The target was the putative Se/S carrier protein-like domain-containing protein from Caloramator mitchellensis.

Target sequence: MRNYILFTSYNNGLRLSSILKDSGIKHTISPTPRELSTCCGISIMYEKNDEDEIKRLVEEKKVEVLGFFTLDKEIKSFYK

Starting minibinder sequence: GPSERVRLTRNELTFLLAIALQNDDEELYNLAERLLENGPASAADIKIMRRAIEAMMEENADDEDQMEFLRYMMEIIEAYEKKLQ

Structure prediction before any mutation:
């Protein structure tokens, strides 16, 4: 299971990444998986246990996100 | 050939901005910002990108998710290096 935050603009992705870094929350920049097609090619991977805290920060800092999505790891094929 | 420059996509340049912000890498950040405004990139520009990605790979070797992203970025850089050959 891999968890992604998606965006409509790369600026929103970069902003959230900076906020998560400053808050000490583990996350990884990722190309948006093909299964989750959006208008923005950048996404953020995160640990499920941090999801509630990330959602609170998104609301507090008024970061625009498209949504929170989960993919089964057996389906991921965007890397070799 | 006389053309010694390549154009990275907006998505590729945004990935470089993200790497720069994660590592507080001012040189990479300024490069990616400039290329978003004034692409294309020279061979010297690509070398800066490669060195930044390699440094991050060394620091994050135990982080499999991070390494997957960095290997993805290295494939992109290597493809551009071939075009600049």
């Amino acid at each position: 299971m891999r968890n992604y935050i998606l965006f409509t603009s790369y600026n929103n992705g970069l902003r959230l990444s900076s906020i998560l870094k400053d808050s000490g929350i583990k996350h990884t920049i990722s190309p948006t998986p093909r299964e989750l097609s959006t208008c923005c090619g950048i996404s953020i991977m995160y640990e499920k246990n941090d999801e509630d805290e990330i959602k609170r920060l998104v609301e507090e800092k008024k970061v625009e996100v498209l949504g929170f999505f989960t993919l089964d790891k057996e389906i991921k094929s965007f890397y070799k | 050939g006389p053309s010694e420059r390549v154009r990275l996509t907006r998505n590729e340049l945004t990935f470089l901005l993200a790497i720069a912000l994660q590592n507080d890498d001012e040189e990479l950040y300024n490069l990616a910002e400039r290329l978003l405004e004034n692409g294309p990139a020279s061979a010297a520009d690509i070398k800066i990108m490669r060195r930044a990605i390699e440094a991050m790979m060394e620091e994050n070797a135990d982080d499999e998710d991070q390494m997957e992203f960095l290997r993805y970025m290295m494939e992109i850089i290597e493809a551009y290096e071939k075009k600049l050959q």

Every structure and outcome here was predicted by a model, and none was checked by experiment.

The first variant put isoleucine in place of binder Thr14, which rested against target Tyr10. Computed binding went down sharply. Isoleucine reached target Ile42 as well as Tyr10, but binder Arg10 lost Tyr10, and binder Phe15 and Phe69 lost target Ile29. The larger side chain may have nudged its neighbours out of position.

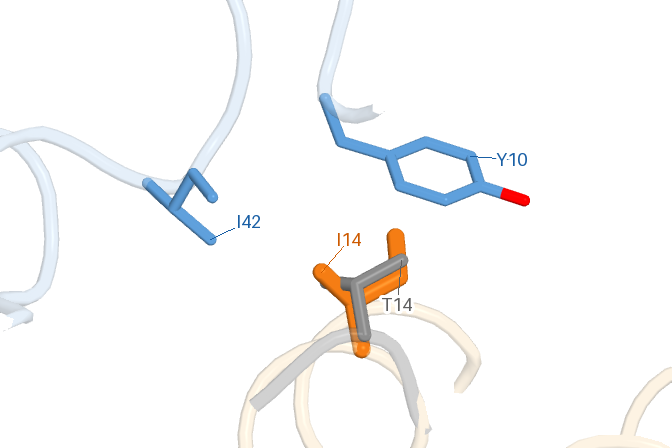
Isoleucine in place of binder Thr14 near target Tyr10 and Ile42, with the old side chain gray, the new one orange and target residues blue. The close-ups each come from a single predicted structure, whose polar contacts are dashed; the description keeps to bonds found in a majority of the models.

Three binder mutations came together next: methionine in place of Leu21, glutamate in place of Asp65 and phenylalanine in place of Tyr72. On the target, Leu21 had touched Leu14 and made a backbone hydrogen bond to Lys21, Asp65 had paired with Arg2 beside Thr28, Met45 and Glu47, and Tyr72 had lain against Pro31. Predicted affinity fell steeply. No reliable bound arrangement emerged, and no single mutation could be blamed.

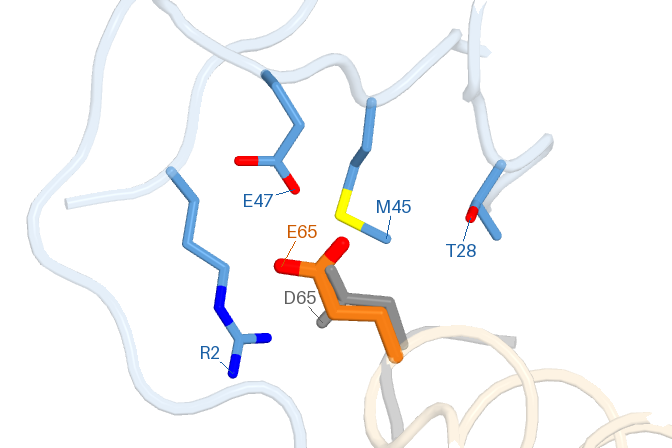
Glutamate in place of binder Asp65, with target Arg2, Thr28, Met45 and Glu47.

Another variant had only histidine in place of binder Leu21, the helix 1 residue contacting target Leu14 and Lys21. It came out far behind in the prediction. Histidine kept Leu14 but lost the bond to Lys21, while binder Leu17 moved from target Leu14 to Tyr10 and binder Phe15 lost target Ile29. The helix seemed to have settled less favorably.

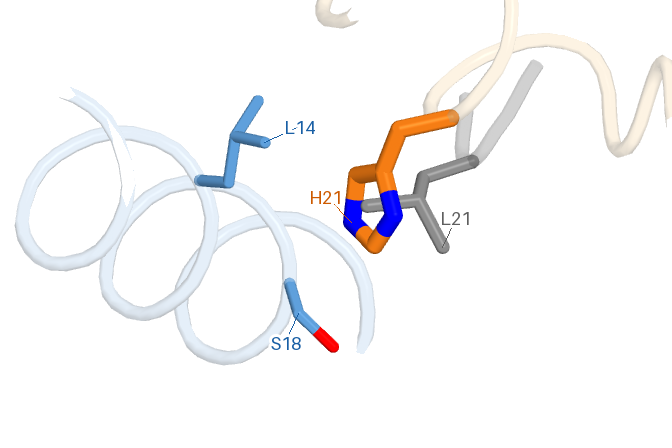
Histidine in place of binder Leu21, with target Leu14 and Ser18.

Glutamine was tried in place of binder Phe15, whose ring lay across target Ile29, Pro31, Gly41 and Ile42. Computed binding dropped a long way. The model could not place the binder with confidence, perhaps because a broad nonpolar contact had gone with nothing to compensate.

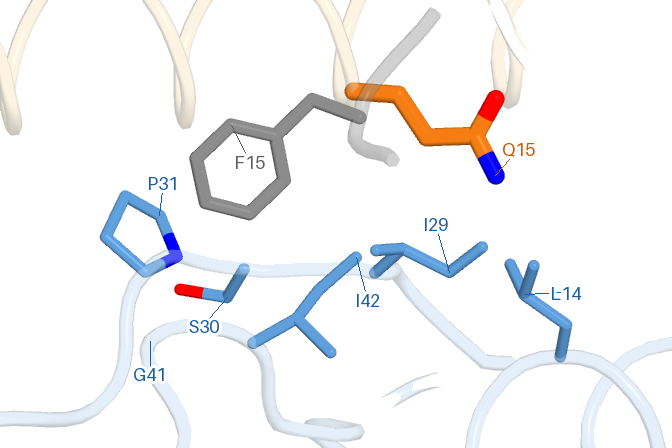
Glutamine in place of binder Phe15, with target Leu14, Ile29, Ser30, Pro31, Gly41 and Ile42.

In helix 4, glutamate went in place of binder Ala79, which had no lasting contact with the target. Predicted affinity fell heavily. The docking became uncertain, a result the contacts did not explain.

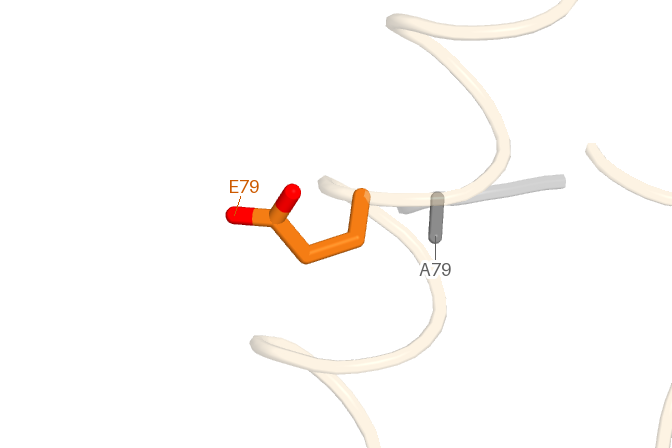
Glutamate in place of binder Ala79, with no target residue near enough to draw.

The same glutamate in place of Ala79, away from the interface, was then joined by methionine in place of Phe69 and phenylalanine in place of Tyr72. Both original rings had touched target Pro31, and Phe69 also met target Ile29. This combination finished far behind in the prediction. It had no dependable pose, but neither had Glu79 alone, so it revealed little about the rings.

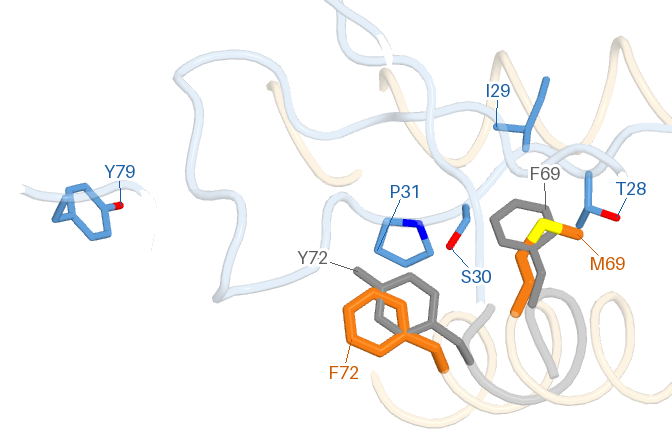
Methionine in place of binder Phe69 and phenylalanine in place of Tyr72, with target Thr28, Ile29, Ser30, Pro31 and Tyr79.

Isoleucine was placed in helix 1 instead of binder Leu17, which leaned on target Leu14. There was a large fall in computed binding. No convincing complex formed in the model. Isoleucine branches closer to the backbone, which may have suited these surroundings poorly.

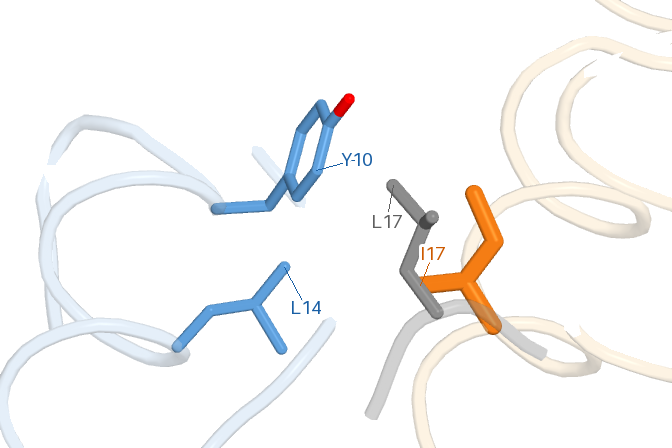
Isoleucine in place of binder Leu17, with target Tyr10 and Leu14.

One variant combined glutamine in place of Phe15, isoleucine in place of Leu17 and histidine in place of Leu21. The old binder residues had covered the target's Ile29, Pro31, Gly41 and Ile42 patch, along with Leu14 and Lys21. Predicted affinity rose, and this became the current lead, carrying all three mutations forward.

Gln15 hydrogen-bonded to the backbone of target Gly41 and touched Ile42, Ile17 met target Tyr10, and His21 kept target Leu14 while bonding to Ser18. Binder Gln22 gained a hydrogen bond to the backbone of target Ile29, although binder Asp63 and Asp65 lost their salt bridges. Each mutation had been strongly unfavorable alone, so together they probably allowed helix 1 to sit differently, with its polar groups finding partners.

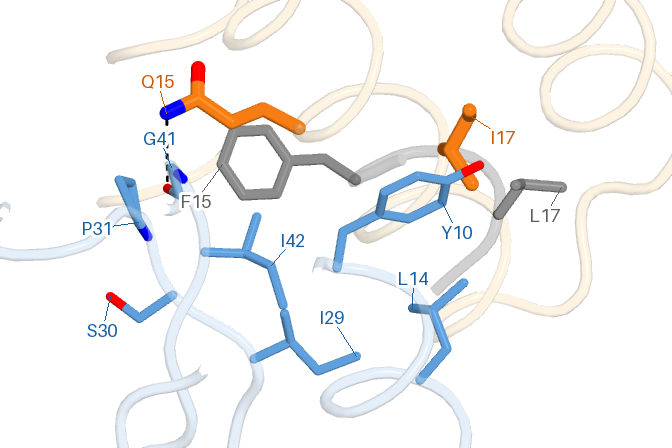
Glutamine in place of binder Phe15 and isoleucine in place of Leu17, with target Tyr10, Leu14, Ile29, Ser30, Pro31, Gly41 and Ile42.

Glycine was then put in place of binder Ala18, whose methyl group now sat against target Ile42. Computed binding went up, and Gly18 joined the current lead. Glycine only grazed target Leu14, Ile29 and Ile42, but binder Asn11 gained target Gly41 and binder Tyr29 gained target Leu14. Although glycine usually destabilizes helices, removing the methyl may have let the surfaces draw closer.

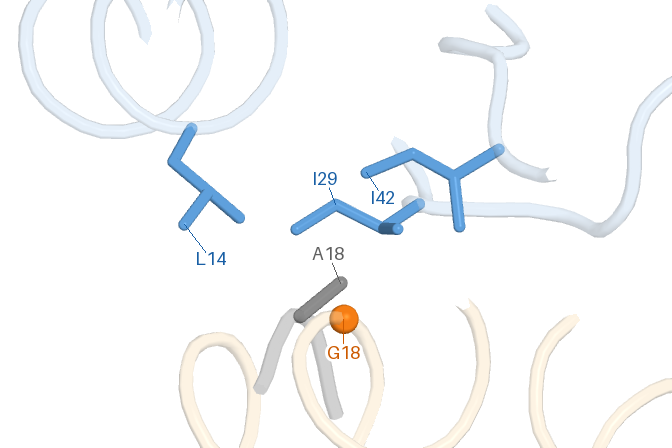
Glycine in place of binder Ala18, with target Leu14, Ile29 and Ile42.

Methionine went in place of binder Tyr72, which lay against target Pro31 and Tyr79. Predicted affinity hardly moved, and the current lead kept its tyrosine. Methionine held Pro31 and traded Tyr79 for target Phe78, suggesting that a flexible nonpolar chain could stand in for the ring.

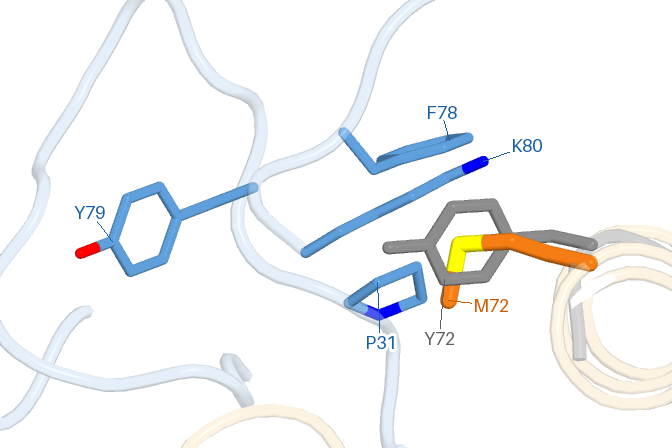
Methionine in place of binder Tyr72, with target Pro31, Phe78, Tyr79 and Lys80.

In helix 2, proline was tried in place of binder Glu33, which only brushed target Tyr10. The variant trailed the current lead by a wide margin in the prediction. Proline made no steady target contact, and despite gains elsewhere, binder Gln15, Asp65 and Phe69 lost target Ile42, Thr28 and Ile29, respectively. Proline cannot donate a backbone hydrogen bond, so it may have distorted the helix.

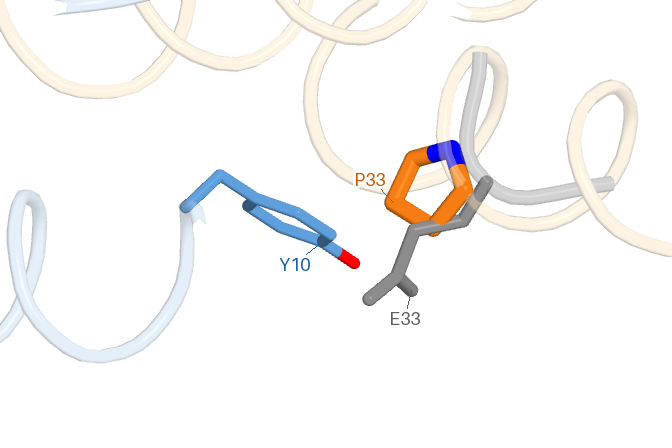
Proline in place of binder Glu33, with target Tyr10.

Methionine in place of binder Phe69 was next examined alone, at a position spanning target Ile29, Ser30 and Pro31. Computed binding went far down. Methionine retained Ser30 and Pro31 but missed Ile29, and binder Asp65 came close to the like charge of target Glu47. A broad, rigid ring probably covered this stretch better.

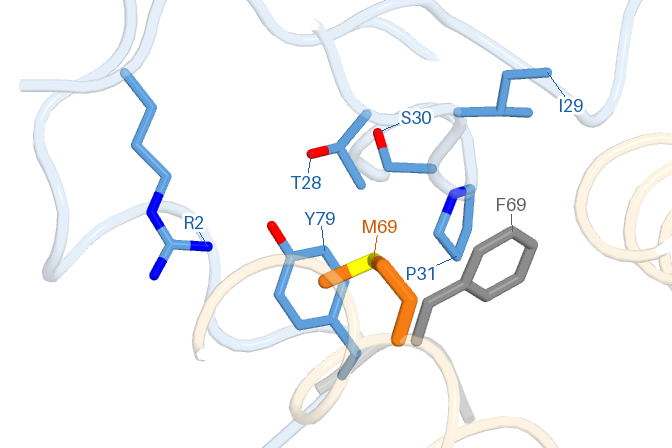
Methionine in place of binder Phe69, with target Arg2, Thr28, Ile29, Ser30, Pro31 and Tyr79.

Leucine was put in place of binder Asp65, which rested on target Thr28 and Met45. The prediction was about level, so the current lead stayed as it was. Leucine kept both contacts, and binder Gln22 added a hydrogen bond to target Thr28. With the salt bridge to target Arg2 already gone, the negative charge appeared dispensable.

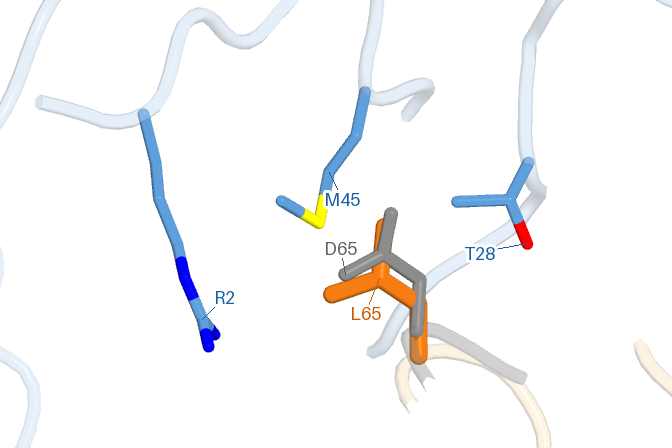
Leucine in place of binder Asp65, with target Arg2, Thr28 and Met45.

A further variant had lysine in place of Ile17, phenylalanine in place of Tyr29 and glutamate in place of Pro40. The first two binder residues had touched target Tyr10 and Leu14, respectively, while Pro40 sat in a loop without steady target contact. Predicted affinity fell. Lys17 touched and hydrogen-bonded to Tyr10, Phe29 kept Leu14 and Glu40 found no partner, but binder Leu36 lost Tyr10. Poorer nonpolar cover of that ring may have mattered, though the mutations were not separated.

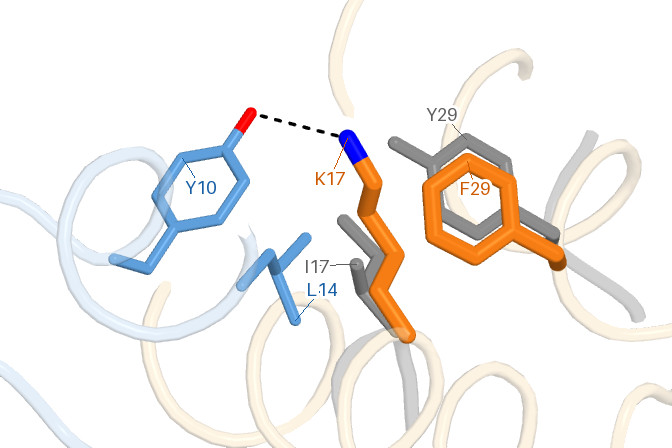
Lysine in place of binder Ile17 and phenylalanine in place of Tyr29, with target Tyr10 and Leu14.

Glutamate in place of Gln22 came with glutamine in place of Glu33 and tryptophan in place of Tyr72. On the target, Gln22 had touched Thr28 and Ile29 and bonded to the latter's backbone, Glu33 had skimmed Tyr10, and Tyr72 had met Pro31 and Tyr79. The trio came out far behind in the prediction. Glu22 kept the hydrogen bond but no longer packed against Ile29, Gln33 still skimmed Tyr10, and Trp72 exchanged Tyr79 for target Phe78. Binder Asn11, Gln15 and Tyr29 each lost a contact, suggesting a wider shift that could not be traced to one mutation.

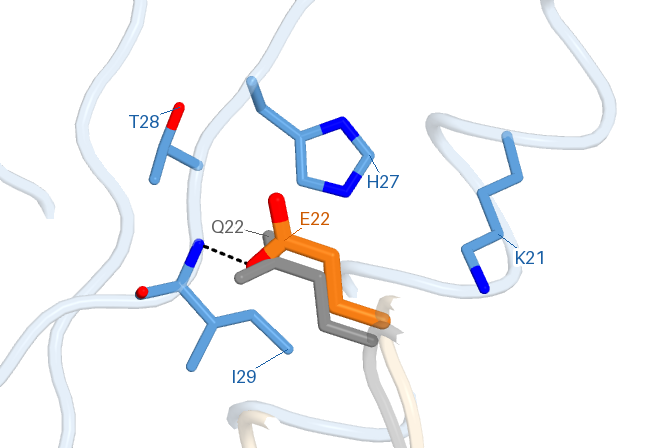
Glutamate in place of binder Gln22, with target Lys21, His27, Thr28 and Ile29.

Another set put lysine in place of Gln15, tryptophan in place of Glu33 and tyrosine in place of Phe69. Those binder residues had contacted, in turn, target Gly41 and Ile42, Tyr10 lightly, and Ile29 through Pro31. Computed binding dropped steeply. The binder's placement became unreliable. Added bulk or buried polar groups might have been responsible, but the cause remained open.

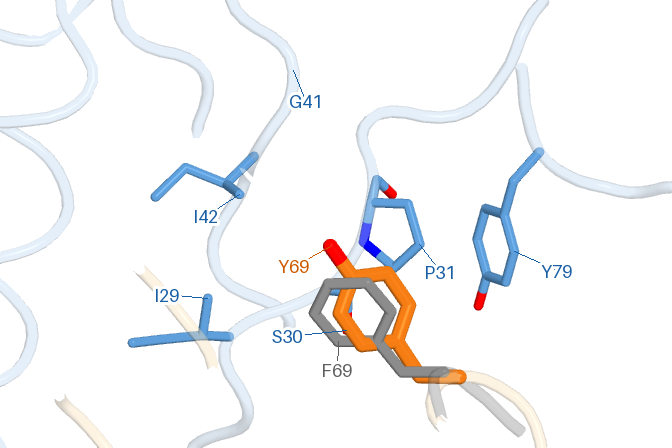
Tyrosine in place of binder Phe69, laid onto the earlier design's pose, with target Ile29, Ser30, Pro31, Gly41, Ile42 and Tyr79.

Lysine in place of Leu36 was combined with lysine in place of Asp65 and glutamate in place of Arg71. Binder Leu36 had touched target Tyr10, Asp65 had touched target Thr28 and Met45, and Arg71 had no regular partner on the target. Predicted affinity went down. Both lysines kept the old contacts, and Lys65 added a salt bridge to target Glu47, while Glu71 remained unengaged and binder Asn11 lost target Gly41. The new ion pair evidently did not offset the combined cost, whose source was unclear.

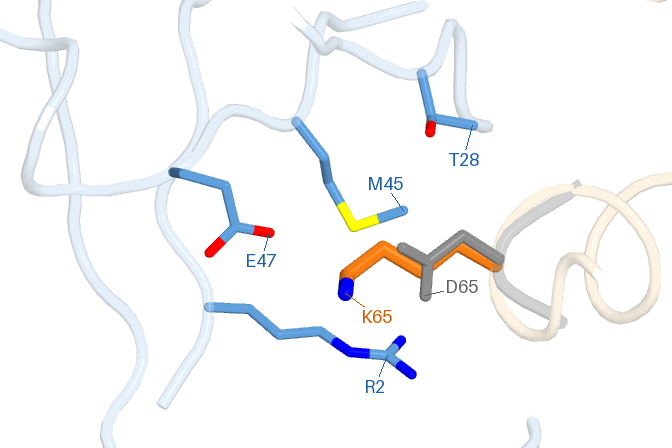
Lysine in place of binder Asp65, with target Arg2, Thr28, Met45 and Glu47.

The best design overall carried Gln15, Ile17, Gly18 and His21. It came out ahead of the start in the prediction, with a confidently modelled interface.

Final sequence: GPSERVRLTRNELTQLIGIAHQNDDEELYNLAERLLENGPASAADIKIMRRAIEAMMEENADDEDQMEFLRYMMEIIEAYEKKLQ

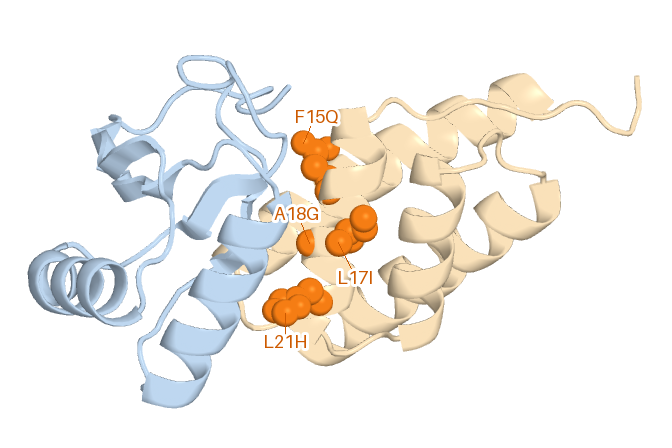
The whole final complex, with the target pale blue, the binder pale orange and side chains that differ from the start as orange spheres.

The predictions favored a close fit by binder helix 1: Gln15 bonding to the backbone of target Gly41, Ile17 against target Tyr10, and His21 meeting target Leu14 and Ser18, adopted as a set, followed by glycine at position 18. Binder Gln22 supplied another hydrogen bond, to the backbone of target Ile29, and binder Thr14, Tyr29 and Leu36 helped cover target Tyr10 and Leu14. In helix 4, the model preferred phenylalanine at 69 over target Ile29 through Pro31, while accepting tyrosine or methionine at 72 and aspartate or leucine at 65. Binder Asp24 and Glu68 retained salt bridges to target Lys21 and Arg2.

The predictions argued against proline at binder position 33, methionine at 69 and, in the starting design, isoleucine at 14 or glutamate at 79. They also discouraged splitting up the helix 1 trio, or assuming that an extra hydrogen bond or salt bridge would by itself improve a design.